# Shaping a nanobody against a nematode DUF4440 protein

The target is a DUF4440 domain-containing protein from Nematoda.

Target sequence: MADGVQTAQIITEEVNGGGEWAFERGSYHLDGTKGRESGAYLQIWKKVDGVWLIHNDCFNVIKNAC

Starting nanobody, numbered sequentially rather than by an antibody scheme: EVQLQESGGGLVQAGGSLRLSCAASGSTFVILNAGWYRQAPGKQREVVAVIMASGLGSYVDSVKGRFTISRDNAKNTVYLQMNSLKPEDTAVYYCNVAVIAGRRYEEWGKGTLVTVSS

Computed backbone of the complex, before any changes:
Amino acid sequence: MADGVQTAQIITEEVNGGGEWAFERGSYHLDGTKGRESGAYLQIWKKVDGVWLIHNDCFNVIKNAC
Amino acid sequence: EVQLQESGGGLVQAGGSLRLSCAASGSTFVILNAGWYRQAPGKQREVVAVIMASGLGSYVDSVKGRFTISRDNAKNTVYLQMNSLKPEDTAVYYCNVAVIAGRRYEEWGKGTLVTVSS
Repeated sequence: MADGVQTAQIITEEVNGGGEWAFERGSYHLDGTKGRESGAYLQIWKKVDGVWLIHNDCFNVIKNAC
Repeated sequence: EVQLQESGGGLVQAGGSLRLSCAASGSTFVILNAGWYRQAPGKQREVVAVIMASGLGSYVDSVKGRFTISRDNAKNTVYLQMNSLKPEDTAVYYCNVAVIAGRRYEEWGKGTLVTVSS
């Protein structure tokens, strides 16, 4: 059943940074039982004792033109 | 809600290897970032490895060169390959994922015990 089959993608668009800071941004696409959703994410990473840890993130939904 | 199922723990001799798996299931979601954490008796839970959505991983110094975090987005599964295990690696290992599934939230696994005998 095609409408009940989960389709999920995450696509990294950029990873960049300097020193102890980095970010990753990209898009995501969900197509499943709750309809279609696409959006963008941004994650900010900080290096703490040699390990990159999430510092902040955000995302927003960008509806398809349908 | 997204549910996590960890597997691959057990008893192994020092110098041995284990592969932990964290399979995520549920209705329509993506995993942003994920990580493996561990808690030894009498200690606080500590980060072991983290993997970004891009697949880039980072590690606490005590496991660098021995552990590798990876992910398979098609299977919604996160792995921790643990080589050259030491008794000091004995702990309950927990998977953590950050997901988008209508909203952004984090989920934790129940933990899988790894015991490394000398």

All structures and binding effects described here are computed, not measured.

## The CDRs against the target's strands

The first mutant combines N to V at position 33, S to I at position 58 and Y to F at position 59, and is predicted to be strongly deleterious. In the starting nanobody, N33 hydrogen bonds to target Q43, and S58 to the backbone of target W52. Valine and isoleucine side chains cannot form such bonds, which may explain the loss, but the mutant cannot be placed reliably on the target.

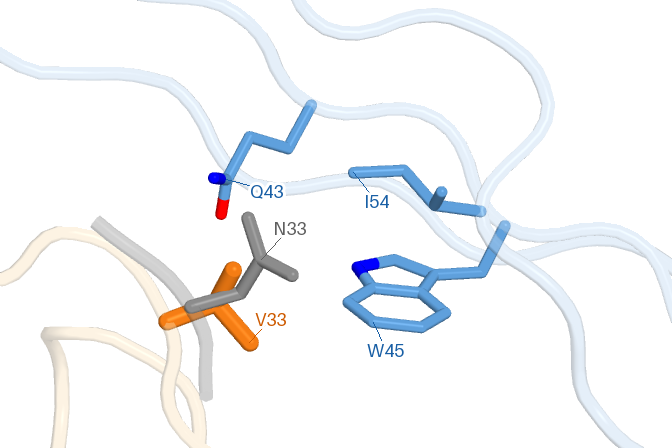
N to V at position 33, with the old side chain gray, the new one orange, and target Q43, W45 and I54 blue. Only one of the repeated predictions is pictured each time, with dashes for its possible hydrogen bonds; the text goes by what most predictions agree on, which may be fewer bonds.

Changing A to S at position 53, L to I at position 56 and S to N at position 58, all in CDR2, is predicted to be deleterious. Binder S53 adds a hydrogen bond to target Q43, while binder N58 keeps the bond to target W52 but leaves target V51. The added bond apparently cannot offset the other changes.

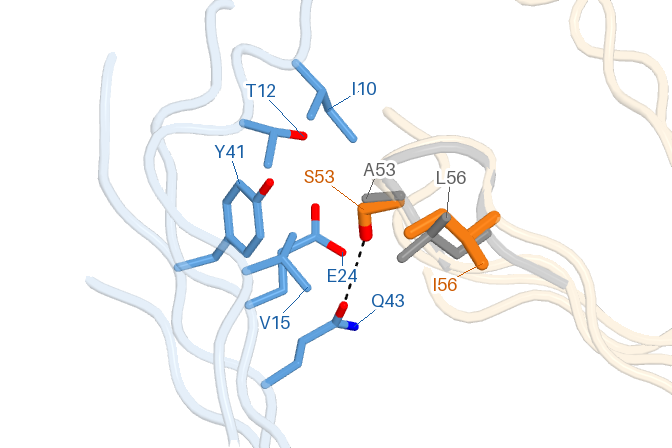
A to S at position 53 and L to I at position 56, with target I10, V15, Y41 and Q43.

S to E at position 54 is predicted to be neutral. The serine's hydrogen bond to target T12 and its side-chain bond to target E24 disappear. The glutamate retains the backbone bond to E24 and reaches target V15, which may compensate.

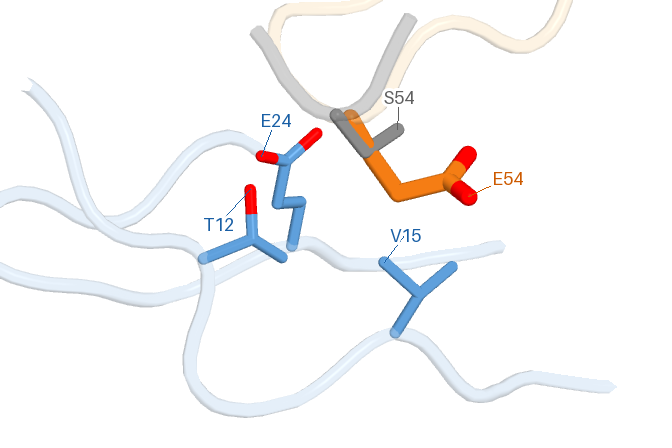
S to E at position 54, with target T12, V15 and E24.

In CDR3, I to F at position 100 is predicted to be deleterious. Like the isoleucine, the ring lies against target Y28 and F59, and it also reaches target L30. However, binder V30 loses target Y28 and binder L32 loses target Y41, suggesting that the extra bulk disturbs CDR1.

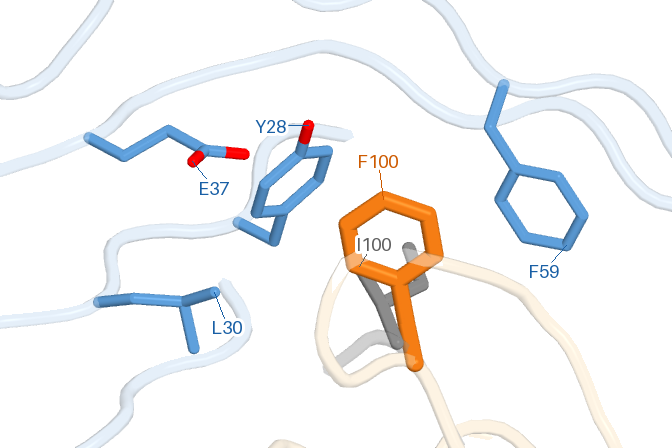
I to F at position 100, with target Y28, L30 and F59.

I to V at position 100 is also predicted to be deleterious. Valine still meets target Y28 and F59, but with one carbon fewer it probably covers them less well. Isoleucine seems to fit these rings better than either the larger or the smaller residue.

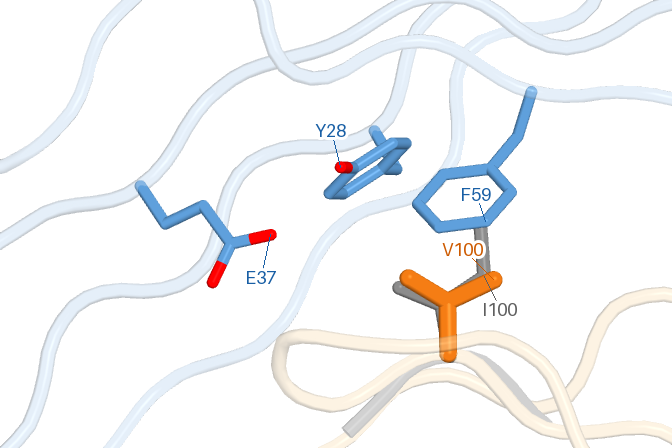
I to V at position 100, with target Y28 and F59.

## CDR1 and the target's N-terminal strand

The prediction for I to A at position 31 is strongly deleterious. Binder I31 only grazes target I10, yet with alanine the nanobody shifts and its V30 loses target Q9, Y28 and L30. The isoleucine may therefore support the shape of CDR1.

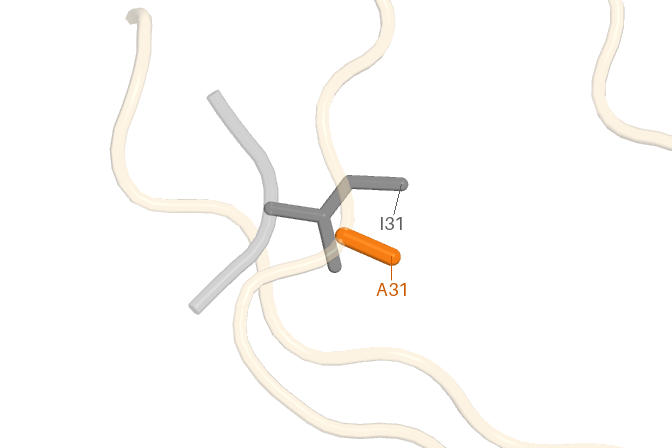
I to A at position 31 of the nanobody.

Together, V to I at position 30, I to V at position 31 and R to H at position 103 are predicted to be neutral. Binder I30 keeps the valine's partners and adds target I10, while positions 31 and 103 stay peripheral. Unlike alanine, a branched valine at 31 may be large enough to support the loop.

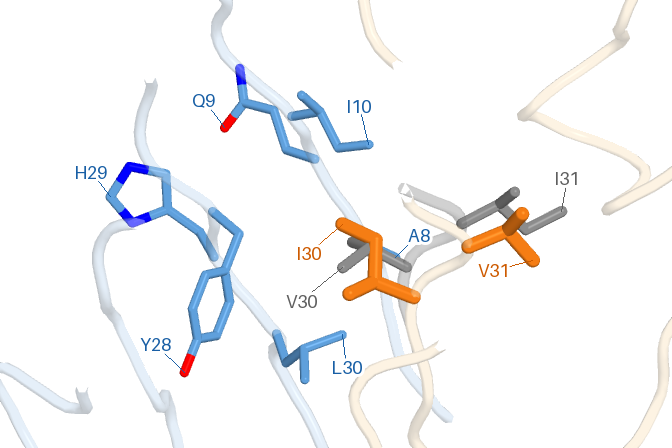
V to I at position 30 and I to V at position 31, with target A8, Q9, I10, Y28 and L30.

F to N at position 29 is likewise predicted to be neutral. Both side chains merely brush target A8 and L30, so the aromatic ring probably contributes little.

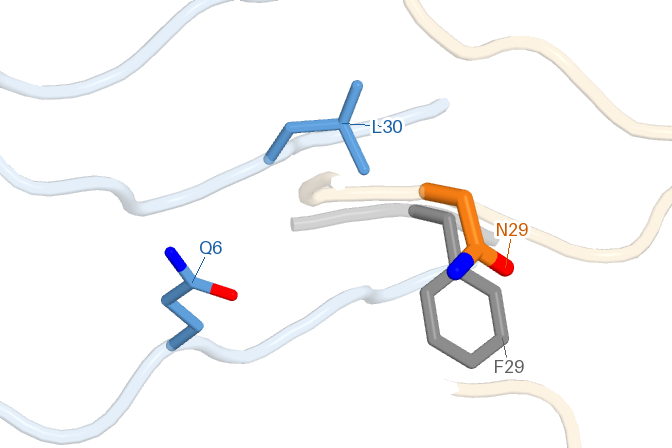
F to N at position 29, with target Q6 and L30.

A mutant with T to I at position 28, F to M at position 29 and S to R at position 54 is predicted to be neutral. Binder I28 adds target L30, and M29 remains marginal. Binder R54 keeps the backbone bond to target E24, as glutamate did, suggesting that this bond matters more than charge. The starting nanobody remains the running best.

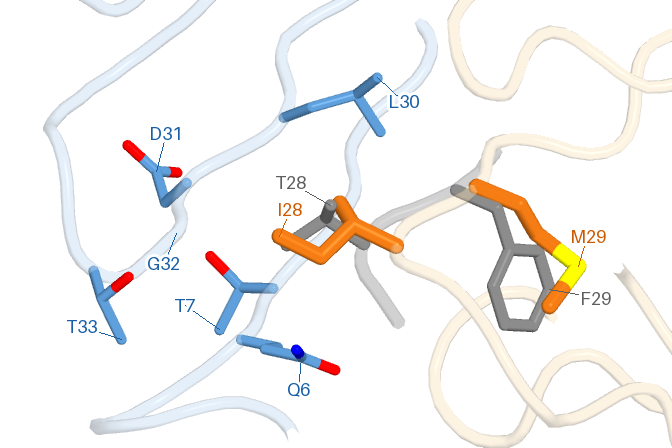
T to I at position 28 and F to M at position 29, with target Q6 and L30.

## The rim and centre of the interface

G to H at position 102 is predicted to be beneficial, and this mutant becomes the running best. The glycine has no lasting partner, whereas the histidine rests against target K34. Contacts also rearrange in CDR1, where V30 trades target L30 for I10. The gain may come from extending CDR3's contact surface or from stiffening the loop.

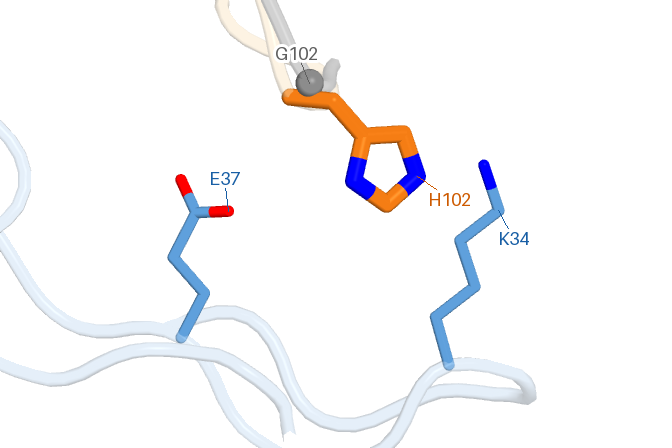
G to H at position 102, with target K34 and E37.

On this background, L to E at position 32, A to G at position 53 and I to V at position 100 are predicted to be strongly deleterious. No dependable model of the complex emerges. The original side chains meet target Y41, I10 and the Y28/F59 pair, respectively, so added charge and reduced nonpolar bulk plausibly spoil the fit.

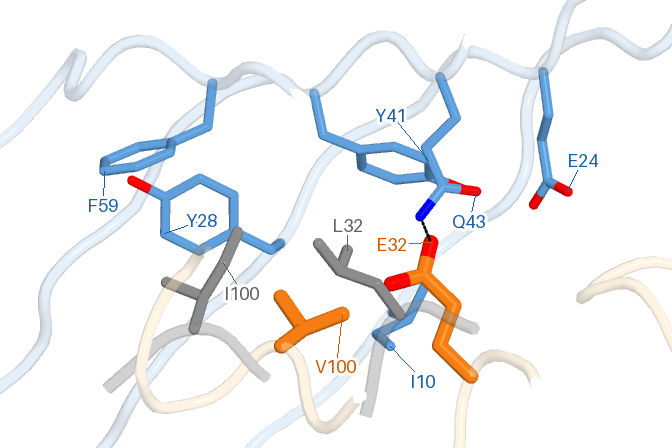
L to E at position 32 and I to V at position 100, with target Y28, Y41 and F59.

T to R at position 28 is predicted to be neutral and is not kept. The threonine lies against target T7, A8 and L30; the arginine instead meets target V5 and forms a salt bridge with target E37. Binder H102 meanwhile loses target K34, so gains and losses may cancel.

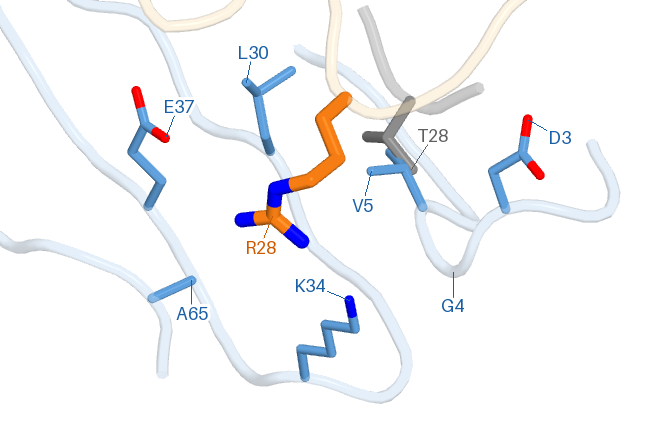
T to R at position 28, with target V5, L30, K34 and E37.

Combining N to G at position 33, A to S at position 53 and S to N at position 58 is predicted to be strongly deleterious. Glycine removes the amide that bonds to target Q43 beside target W45 and I54, and the nanobody's placement becomes uncertain. The resemblance to the first mutant implicates binder N33, although neither mutant isolates it.

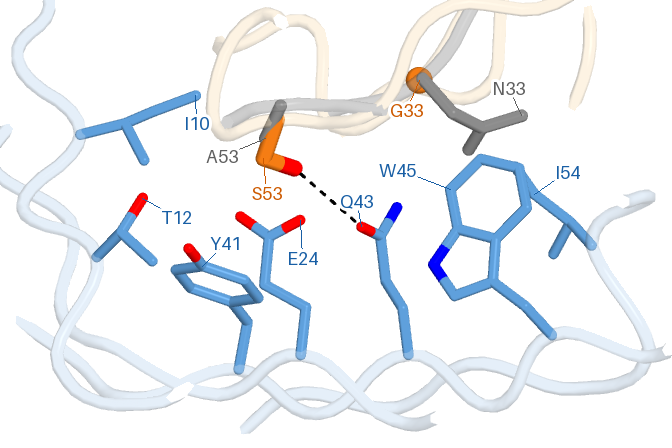
N to G at position 33 and A to S at position 53, with target I10, Q43, W45 and I54.

For V to F at position 50, the predicted effect is deleterious. The valine sits against target W45 and V51, whereas phenylalanine retains only W45. The ring may be too large to settle against both.

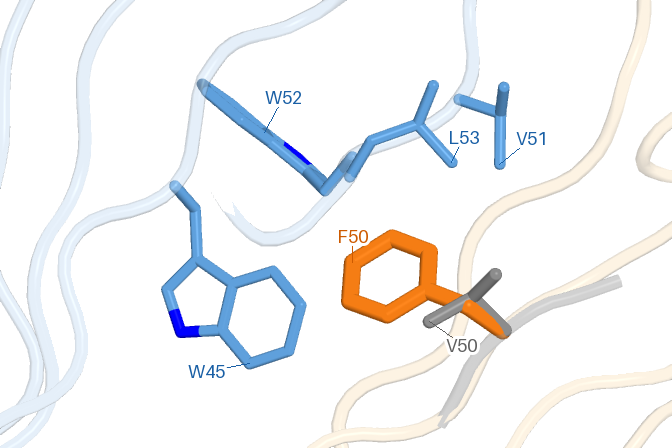
V to F at position 50, with target W45 and V51.

T to R at position 28, Y to S at position 59 and R to N at position 103 are together predicted to be beneficial, and all join H102 in the running best. Binder R28 now lies against target D31, while S59 and N103 make only glancing contact. In the framework, V47 gains target L53, and D61 forms a backbone hydrogen bond with target D49 despite their like charges. The smaller residue at 59 may let the framework approach, but no single mutation can be credited.

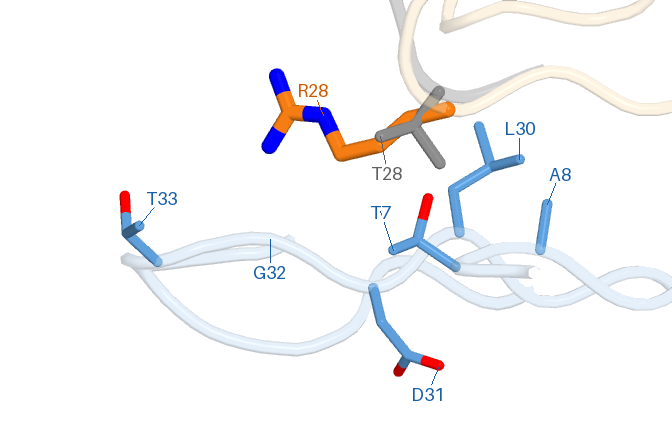
T to R at position 28, with target T7, A8, L30 and D31.

## The CDR2 tip and neighbouring loops

The mutant carrying R to S at position 28, S to T at position 54 and L to R at position 56 is predicted to be strongly deleterious. Binder S28 bonds to the backbone of target D31 and R56 skims target V15, but the new framework contacts with target D49 and L53 vanish. Binder T54 also lacks the backbone bond to target E24 that serine, glutamate and arginine preserve, which may contribute.

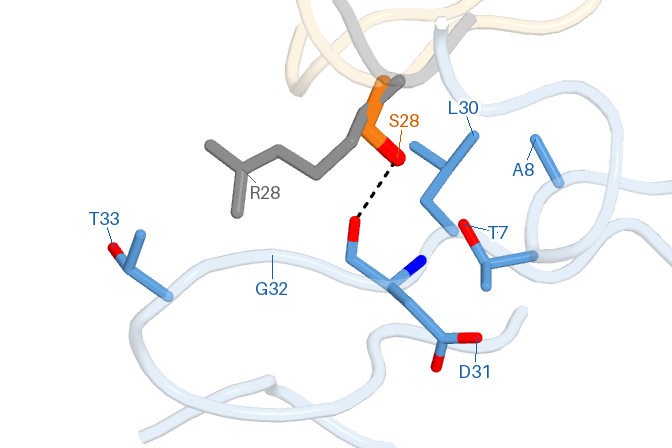
R to S at position 28, with target L30, D31 and G32.

V to M at position 30, L to Y at position 56 and R to K at position 104 are jointly predicted to be strongly deleterious. Binder M30 exchanges target Q9 for Y28 and L30, binder Y56 settles against target W52, and binder K104 keeps the salt bridge to target D57. These contacts do not explain the loss.

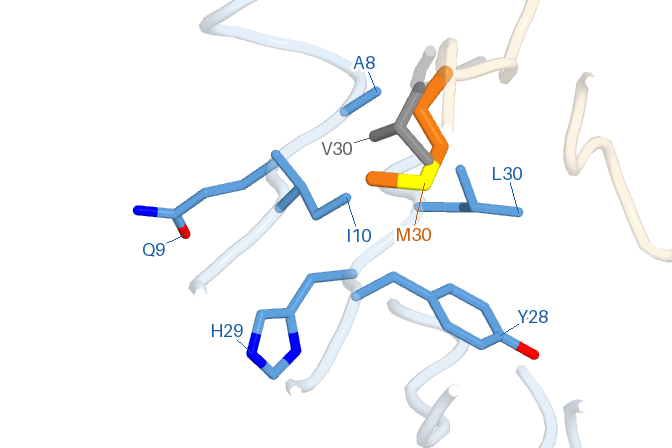
V to M at position 30, with target A8, Q9, I10, Y28 and L30.

On its own, A to S at position 53 is predicted to be deleterious. The alanine's methyl group nestles against target I10 and Y41, and serine replaces that packing with hydrogen bonds to target E24 and Y41. These may not repay the cost of stripping water from the hydroxyl.

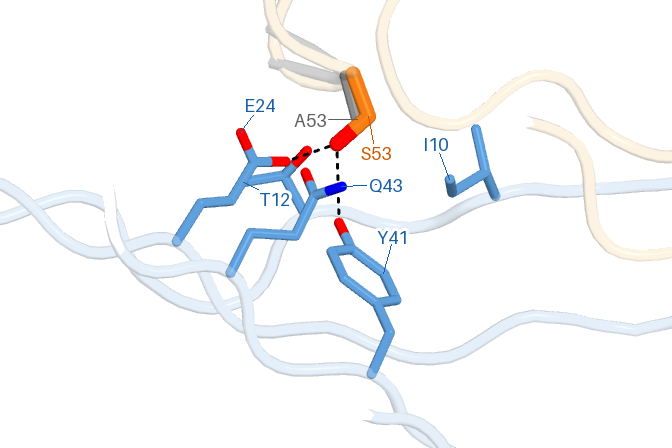
A to S at position 53, with target I10, E24 and Y41.

A to Y at position 53 is predicted to be strongly deleterious. Tyrosine keeps target I10 but loses Y41. Elsewhere, binder N33 leaves target I54, binder S54 leaves target T12, and binder H102 loses the hydrogen bond it makes to target E37 in the running best. The site probably lacks room for a ring.

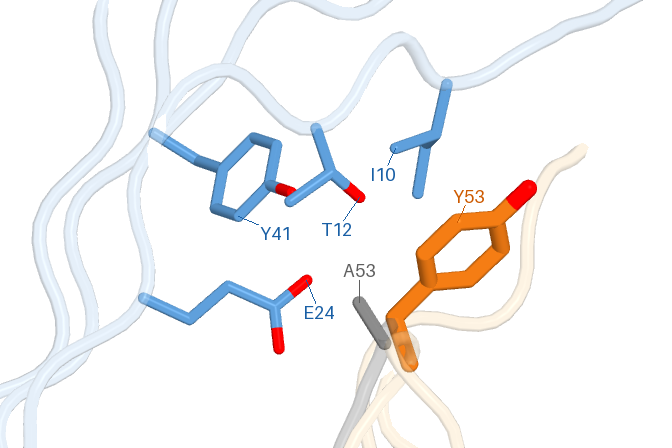
A to Y at position 53, with target I10, T12, E24 and Y41.

## The interface as a whole

The overall best design carries T to R at position 28, Y to S at position 59, G to H at position 102 and R to N at position 103. Relative to the start, this set is predicted to be strongly beneficial, and the interface is modelled with confidence.

Final sequence: EVQLQESGGGLVQAGGSLRLSCAASGSRFVILNAGWYRQAPGKQREVVAVIMASGLGSSVDSVKGRFTISRDNAKNTVYLQMNSLKPEDTAVYYCNVAVIAHNRYEEWGKGTLVTVSS

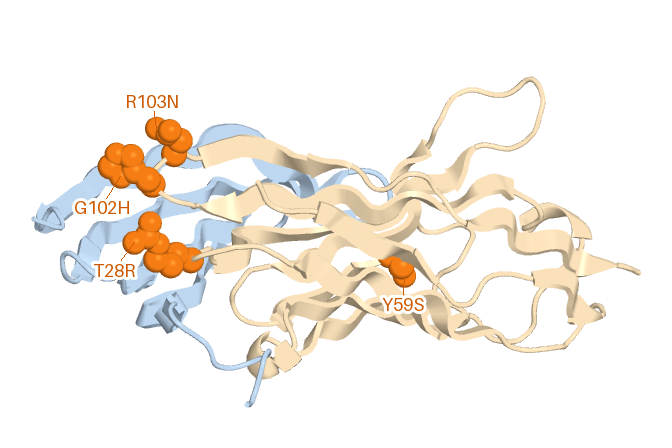
The final complex, with the target pale blue, the nanobody pale orange and mutated side chains as orange spheres.

The predictions favor closely sized nonpolar side chains against the target's strands: valine at binder position 50 for target W45 and V51, alanine at 53 for target I10 and Y41, and isoleucine at 100 for target Y28 and F59. Binder V30, L32 and M52 extend this surface, and a branched residue at 31 appears to support CDR1.

The favored polar contacts join binder N33 to target Q43, binder S58 to the backbone of target W52, the binder's backbone at 54 to target E24, and binder R104 to target D57, although none is tested in isolation. Histidine at 102, near target E37, is the only mutation predicted to be beneficial alone, while binder positions 28 and 29 accept varied chemistry.

The predictions disfavor aromatic rings at binder positions 50, 53 and 100, serine at 53, alanine at 31, valine at 100, and combinations that replace N33.